Student: The target is a bacterial plasmid stabilization protein: MTVQFHPDAELEFKKAIEYYEQQERGLGIKFSGEVKRVLERIRINPTAWTSISKNLRRSLTNRFPYGILYHYSEANNIIYVVAVMHLHKEPKYWRDRME

The starting minibinder is: HKSIEELGEEDKDDIIRIAMELLGPEEPEEYLKDVRREGKKEIKRIIKENKGKLSDKELLKEIFKGLLDVLGSAIIKDLANQQ

A model of the two together, with the target as the first chain:
Amino acid sequence: MTVQFHPDAELEFKKAIEYYEQQERGLGIKFSGEVKRVLERIRINPTAWTSISKNLRRSLTNRFPYGILYHYSEANNIIYVVAVMHLHKEPKYWRDRME
Amino acid sequence: HKSIEELGEEDKDDIIRIAMELLGPEEPEEYLKDVRREGKKEIKRIIKENKGKLSDKELLKEIFKGLLDVLGSAIIKDLANQQ
Repeated sequence: MTVQFHPDAELEFKKAIEYYEQQERGLGIKFSGEVKRVLERIRINPTAWTSISKNLRRSLTNRFPYGILYHYSEANNIIYVVAVMHLHKEPKYWRDRME
Repeated sequence: HKSIEELGEEDKDDIIRIAMELLGPEEPEEYLKDVRREGKKEIKRIIKENKGKLSDKELLKEIFKGLLDVLGSAIIKDLANQQ
């Protein structure tokens, strides 16, 4: 099973890594590791996380105010990461990425 | 303890070692080799492109930002290639 990132989700991920590393040495690296582990767990059981709409699910990081918004395509055997979102961002800012 | 500003005075190999230590020993060895290899390439590229254009402090800051980008890309690549 393959995990793919929307280009904007990749940018969000990389920007968040840089942001946290600027706040404290090693924190961005820890953030990156937690996101990786969340996605590894999603890949093992893609339907374990709560649906937020018909085609979308969200898994939360434990130590950071971030959620991983993803679509599971069973037909294509793909987990498509739509957003690496800060939980205080405006709701549904990612809608255009579904088109 | 060290800040990002203190890292600006350390050589490139120390920056790579710190990044590898923070990834932890339980990561797959092939993944760590990829991060190390791509990190060294990125350091060489940044030095070559900015030789004579940046202060030593500015150069080390650019190197560190480049290594964070390599880490993000390596994680995405690893997740794309898992079975």

Where do they meet?

Tutor: Mostly along the binder's third helix. Its L68, L71, I75, I76 and L79 cover a hydrophobic strip formed by target V3, F5, F13, I17, I29 and L39. Charged target residues, including K14, E18, E21, R25, K36 and E40, border the strip. All structures and outcomes here are computed predictions, not measurements.

Student: I'll call the best binder so far the template. Its K2 has no steady contact, E27 pairs with target K36, and L79 touches target V3 and L39. Does K2A+E27Q+L79Y compromise recognition?

Tutor: Yes, predicted recognition is severely compromised. Q27 still touches target K36, without a salt bridge. Y79 reaches target F5 but loses leucine's backbone hydrogen bonds to V3 and R43. The larger ring may displace the helix end, though the lost charge could also matter.

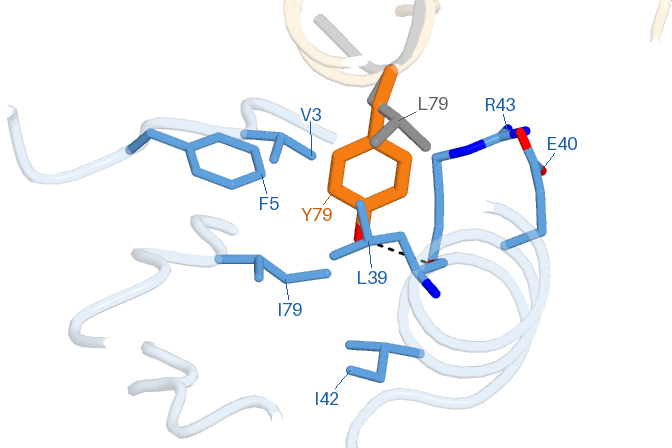
L79Y near target V3, F5, L39 and R43, with the old side chain gray, the new one orange and target residues blue. Only one of the repeated predictions is pictured each time, with dashes for its possible hydrogen bonds; only those that persist from model to model count as bonds in the text.

Student: Binder L22 touches target I29, and L71 touches target I29 and S32. How does L22A+L71F fare against the template?

Tutor: It is predicted to fare worse. A22 hardly reaches target I29, F71 loses S32, and binder L79 loses its backbone hydrogen bonds. Reshaping this patch may shift the whole helix.

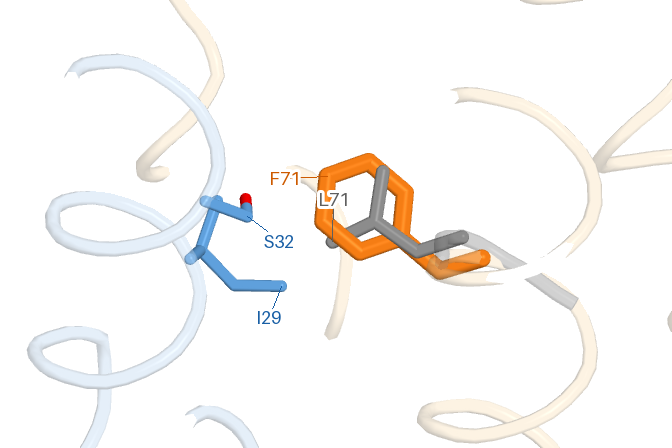
L71F beside target I29 and S32.

Student: Binder I18 grazes target R25, and L23 grazes target I29. Should I expect I18V+L23V to boost binding?

Tutor: No, expect no real change, so the template stays. V18 settles against target I29, while V23 has no steady contact. These peripheral positions seem to tolerate smaller side chains.

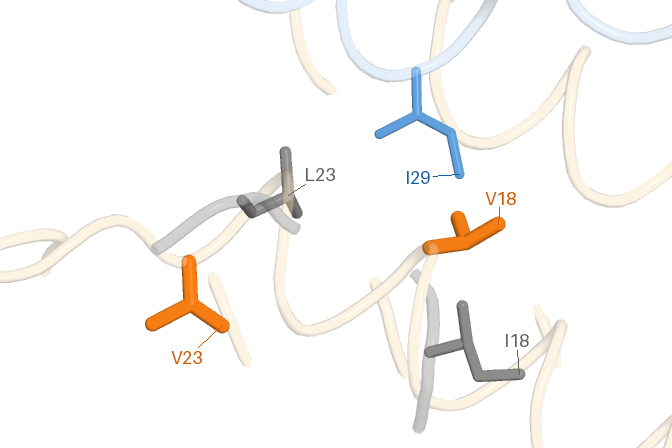
I18V and L23V near target I29, with the old binder overlaid on the new pose.

Student: Binder Y31 brushes target K36, and D69 forms a salt bridge with target K14. Could Y31W+D69Y weaken the interaction?

Tutor: Unlikely; it is predicted to stay similar. W31 makes no lasting contact, while Y69 lies against target K14 and hydrogen-bonds to E18, perhaps offsetting the lost bridge.

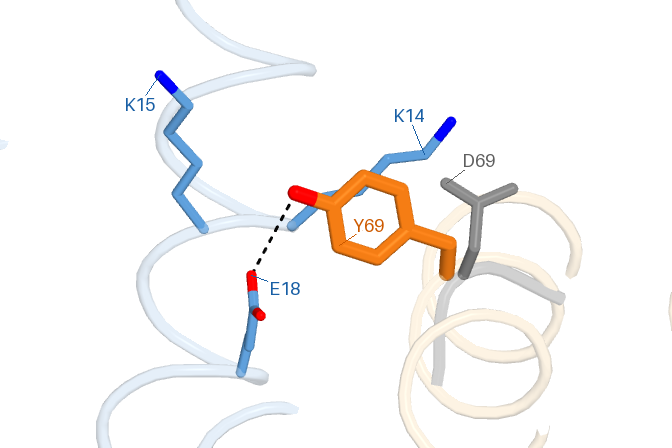
D69Y with target K14, K15 and E18.

Student: Binder L23 skims target I29, while I75 sits among target F13, S32 and K36. Does L23K+I75M compromise recognition?

Tutor: Yes, modelled recognition falls sharply. M75 keeps the same neighbors, but binder L68 loses target I17, and L79 loses its backbone bond to target V3. Flexible methionine may seat the helix less well than branched isoleucine, and K23 brings a like charge near target K36.

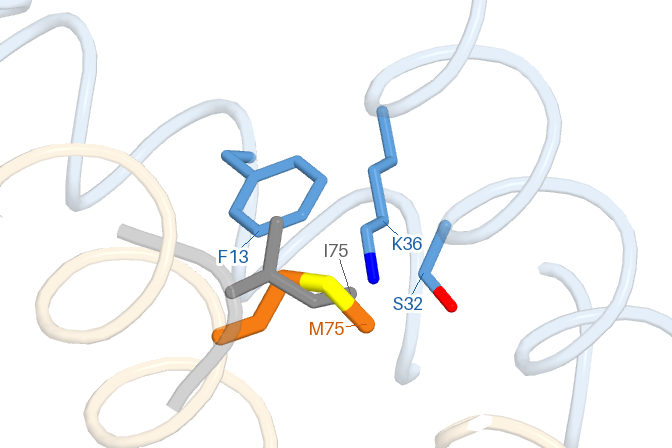
I75M among target F13, S32 and K36.

Student: Binder E27 pairs with target K36, Y31 brushes it, and I75 lies against it and target F13. How does E27K+Y31A+I75R compare?

Tutor: It fares far worse in the prediction, with no reliable bound arrangement to read contacts from. Plausibly, arginine suits the hydrophobic site poorly, and both new positive charges repel target K36.

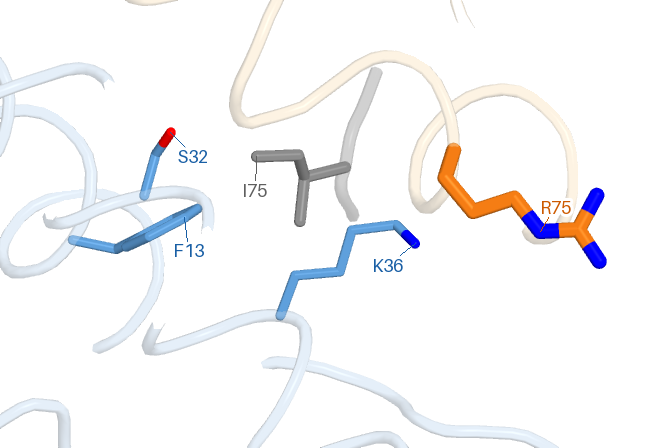
I75R near target F13, S32 and K36, with the variant overlaid on the earlier design's pose.

Student: Binder L7 has no steady contact, K65 pairs with target E18, and I76 touches target F5, E10 and F13. Should I expect a boost from L7S+K65R+I76M?

Tutor: No, expect about the same binding. S7 stays off the interface, R65 keeps the salt bridge, and M76 keeps the same partners. Binder E29 also pairs with target K36. Preserving charge at 65 and hydrophobicity at 76 probably explains the tolerance.

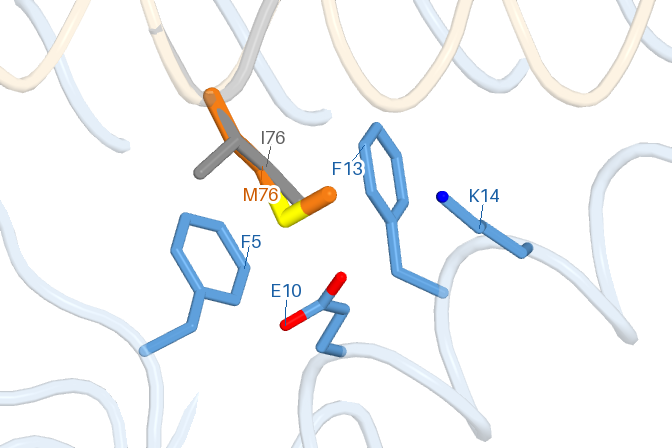
I76M with target F5, E10, F13 and K14.

Student: Binder D69 pairs with target K14, L71 covers target I29 and S32, and I75 meets target F13, S32 and K36. Could D69N+L71K+I75V weaken the interaction?

Tutor: Yes, it is predicted to weaken it. N69 touches target K14 without a salt bridge, K71 leaves target I29, and V75 no longer reaches target S32. Since an earlier variant tolerates losing that bridge, the reduced hydrophobic packing is the likelier cause.

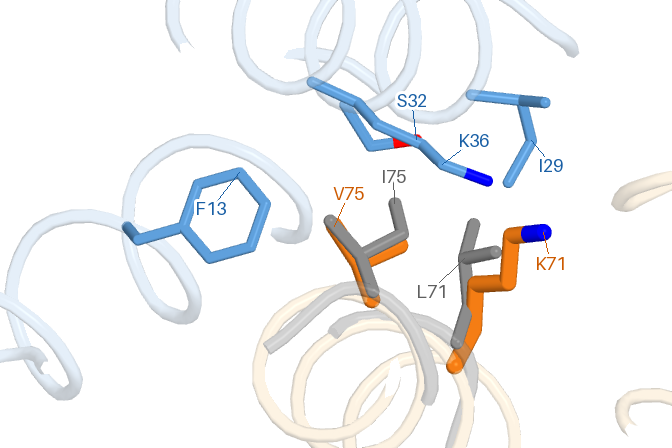
I75V and L71K with target F13, I29, S32 and K36.

Student: Binder G72 lies lightly against target F13, K14 and I17, near D69's salt bridge. How does D69S+G72A fare?

Tutor: About equally, by the prediction. S69 hydrogen-bonds to target K14, and A72 rests on target F13 and K14. There seems to be room for a methyl group.

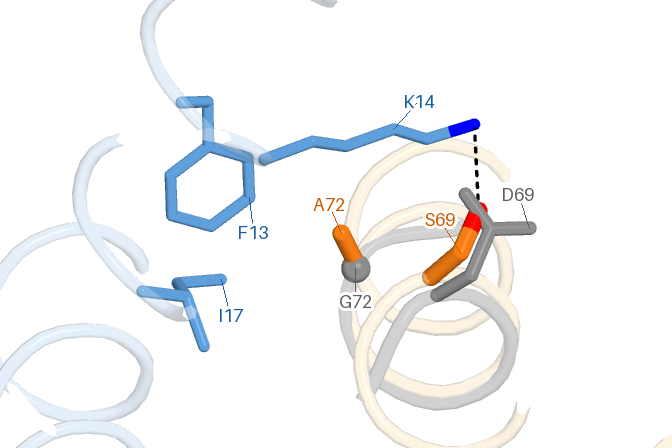
G72A and D69S with target F13, K14 and I17.

Student: Take that same lightly touching glycine and the noncontacting L7. Should I expect L7I+G72L to boost binding?

Tutor: No, expect a decline. I7 stays clear, and L72 contacts target E10, F13 and K14, but binder K65, L68 and D69 each lose some packing. Leucine probably props the helix away from the target where glycine or alanine lets it lie close.

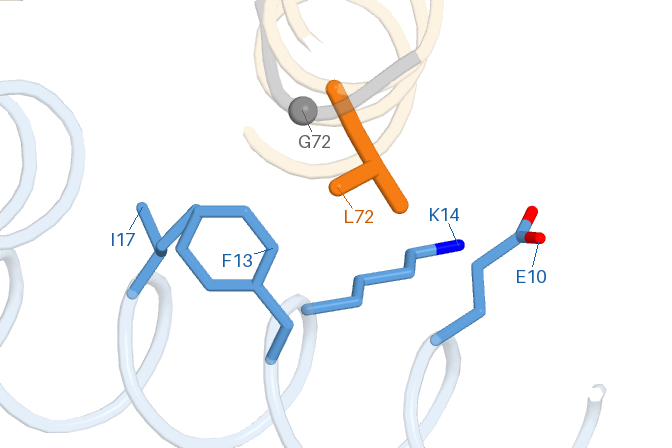
G72L with target E10, F13, K14 and I17.

Student: Binder K65 pairs with target E18, L71 covers target I29, and L79 holds target V3 and L39. Does K65N+L71S+L79Y compromise recognition?

Tutor: Yes, predicted recognition is badly compromised, and the binder has no dependable placement. Removing a charge and both leucines may take away too many supports, though their shares cannot be separated.

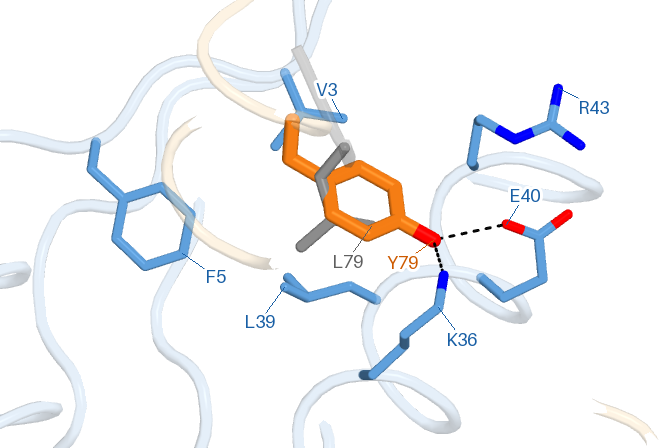
L79Y with target V3, F5, L39 and R43.

Student: Binder L7 is off the interface, F64 rests on target E21, and D78 pairs with target K36 while close to target E40. Could L7K+F64R+D78Y weaken the interaction?

Tutor: Unlikely; it is predicted to strengthen it greatly, and this variant becomes the template. K7 makes no steady contact. R64 forms a salt bridge with target E21, despite nearby R25. Y78 lies along target K36 and removes a negative charge beside E40. The first helix also engages: binder D14 pairs with target R25, and I15 and I18 meet target I29. Better charge matching probably helps, but no single mutation can take the credit.

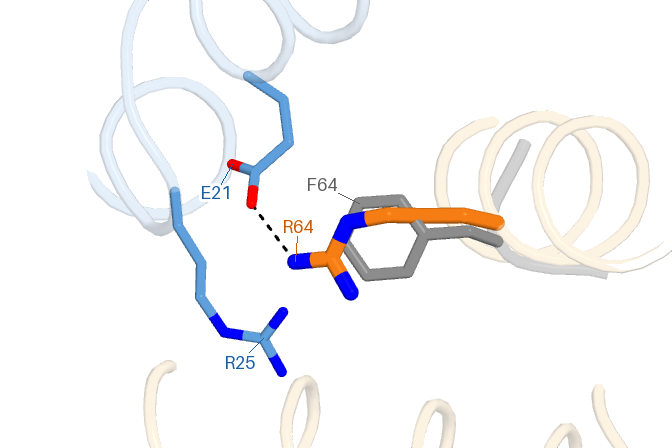
F64R with target E21 and R25.

Student: In this template, E27 grazes target R37, and Q82 rests on target R43. How does E27D+Q82W compare?

Tutor: It is predicted to fare about equally and is not kept. D27 pairs with target R37, W82 stays on target R43, and binder Y78 hydrogen-bonds to target E40. The contacts don't explain why these additions bring no gain.

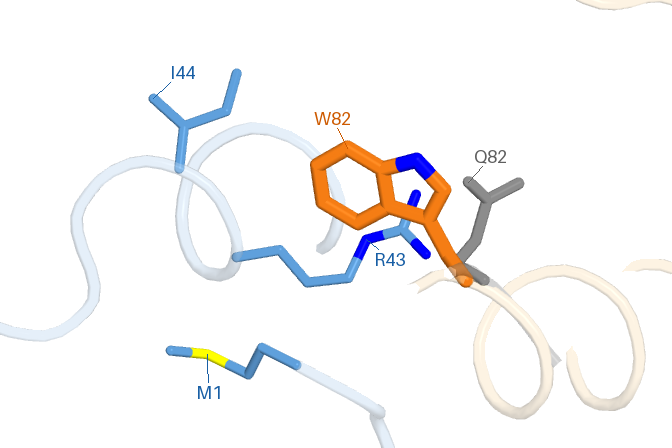
Q82W with target M1, R43 and I44.

Student: Binder L71 touches target I29, I75 meets target F13, S32 and K36, and Y78 also touches that lysine. Should I expect L71R+I75A+Y78Q to boost binding?

Tutor: No, expect a steep decline. No trustworthy complex emerges, probably because successive turns of the helix lose their large nonpolar surfaces.

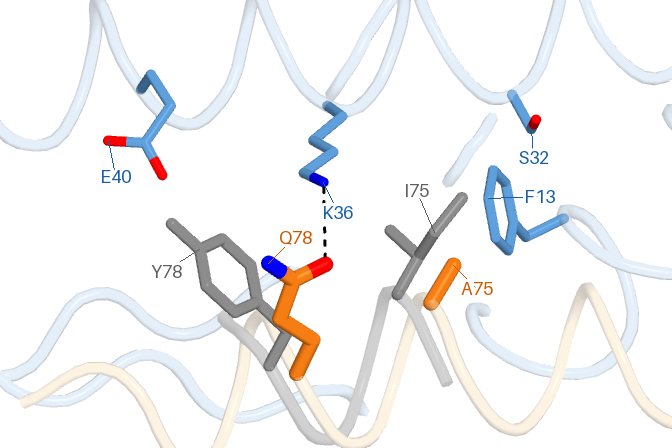
I75A and Y78Q with target F13, S32, K36 and E40.

Student: Binder I15 and L71 both touch target I29, and A80 skims target T2 and V3. Could I15L+L71Y+A80V weaken the interaction?

Tutor: Yes, the modelled interaction is much weaker. Y71 keeps target I29 and hydrogen-bonds to S32, and V80 reaches target F5. However, L15 loses contact, binder K65 loses its salt bridge, and L68 and I75 lose some packing. As with phenylalanine, a ring at 71 may disturb how the helix sits.

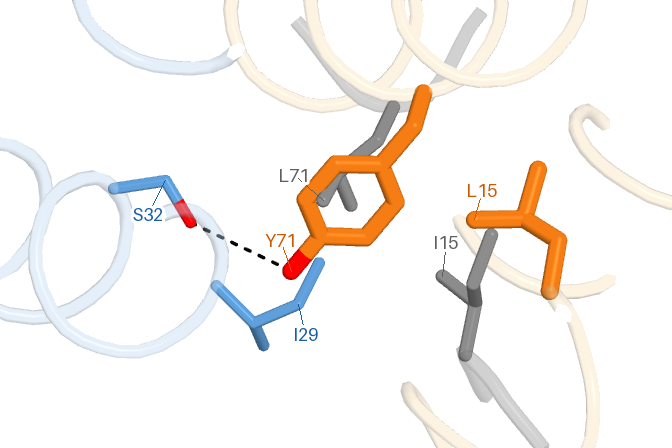
L71Y and I15L with target I29 and S32.

Student: Binder A19 brushes target I29, and I76 touches target F5, E10 and F13. Does A19M+I76R compromise recognition?

Tutor: Yes, predicted recognition is compromised. M19 reaches target I29 and G33, and R76 pairs with target E10 but loses F13. Isoleucine and methionine at 76 both cover that ring, so a salt bridge may be a poor substitute.

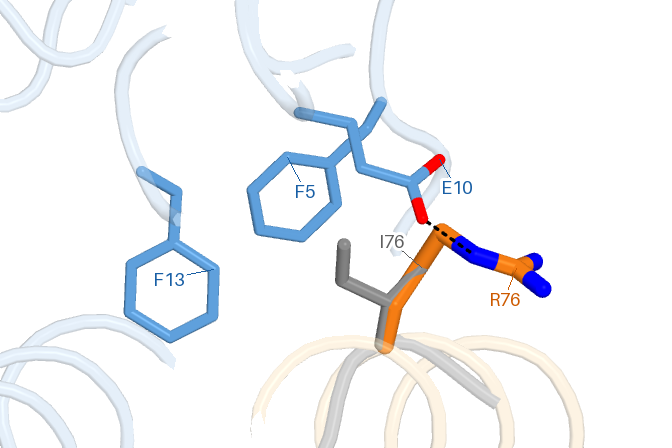
I76R with target F5, E10 and F13.

Student: Binder D11 pairs with target R25, and L23 now has no steady contact. How does D11E+L23D fare?

Tutor: It is predicted to fare better and becomes the template. E11 keeps the bridge, D23 adds one to target K36, and binder Y78 hydrogen-bonds to target E40. The new charge pair is a plausible cause, consistent with no gain from the valine and lysine variants at 23, though it is not tested alone.

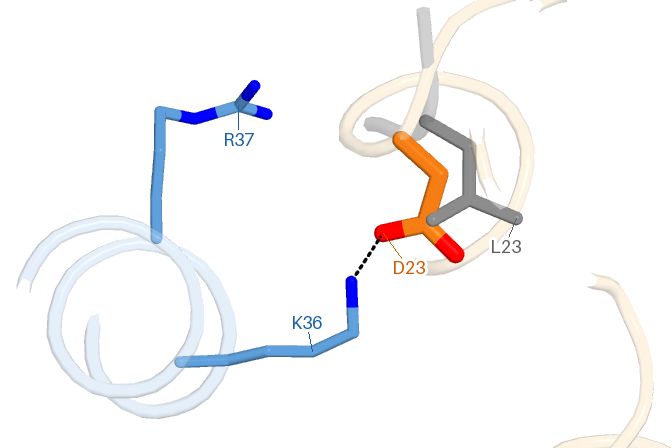
L23D with target K36 and R37.

Student: Which design is best overall?

Tutor: That one, carrying L7K+D11E+L23D+F64R+D78Y. Its interface is confidently modelled, and its predicted binding is far better than the starting design's: HKSIEEKGEEEKDDIIRIAMELDGPEEPEEYLKDVRREGKKEIKRIIKENKGKLSDKELLKEIRKGLLDVLGSAIIKYLANQQ

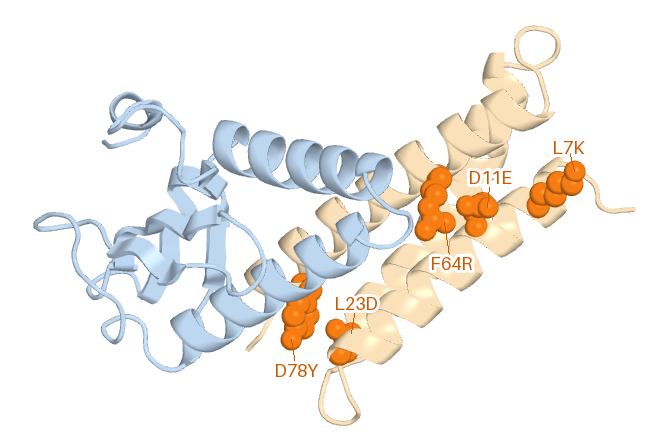
The final complex, with the target pale blue, the binder pale orange and side chains that differ from the start as orange spheres.

Student: What does this target want from a binder?

Tutor: The predictions favor a closely seated helix with an aliphatic face: L68 on target I17, L71 on target I29, I75 and I76 around target F13, and L79 on target V3 and L39, with a backbone bond to V3. Position 72 should stay small, while 76 accepts methionine and 69 tolerates varied side chains.

Around that core, they favor complementary charges: positive at binder 64 and 65 for target E21 and E18, negative at 11 and 14 for target R25, and negative at 23 and 27 for target K36. Neutral tyrosine at 78 suits the spot between target K36 and E40.

They argue against replacing L71 or I75, or placing leucine at 72, arginine at 76 or tyrosine at 79, although each warning rests on combined mutations.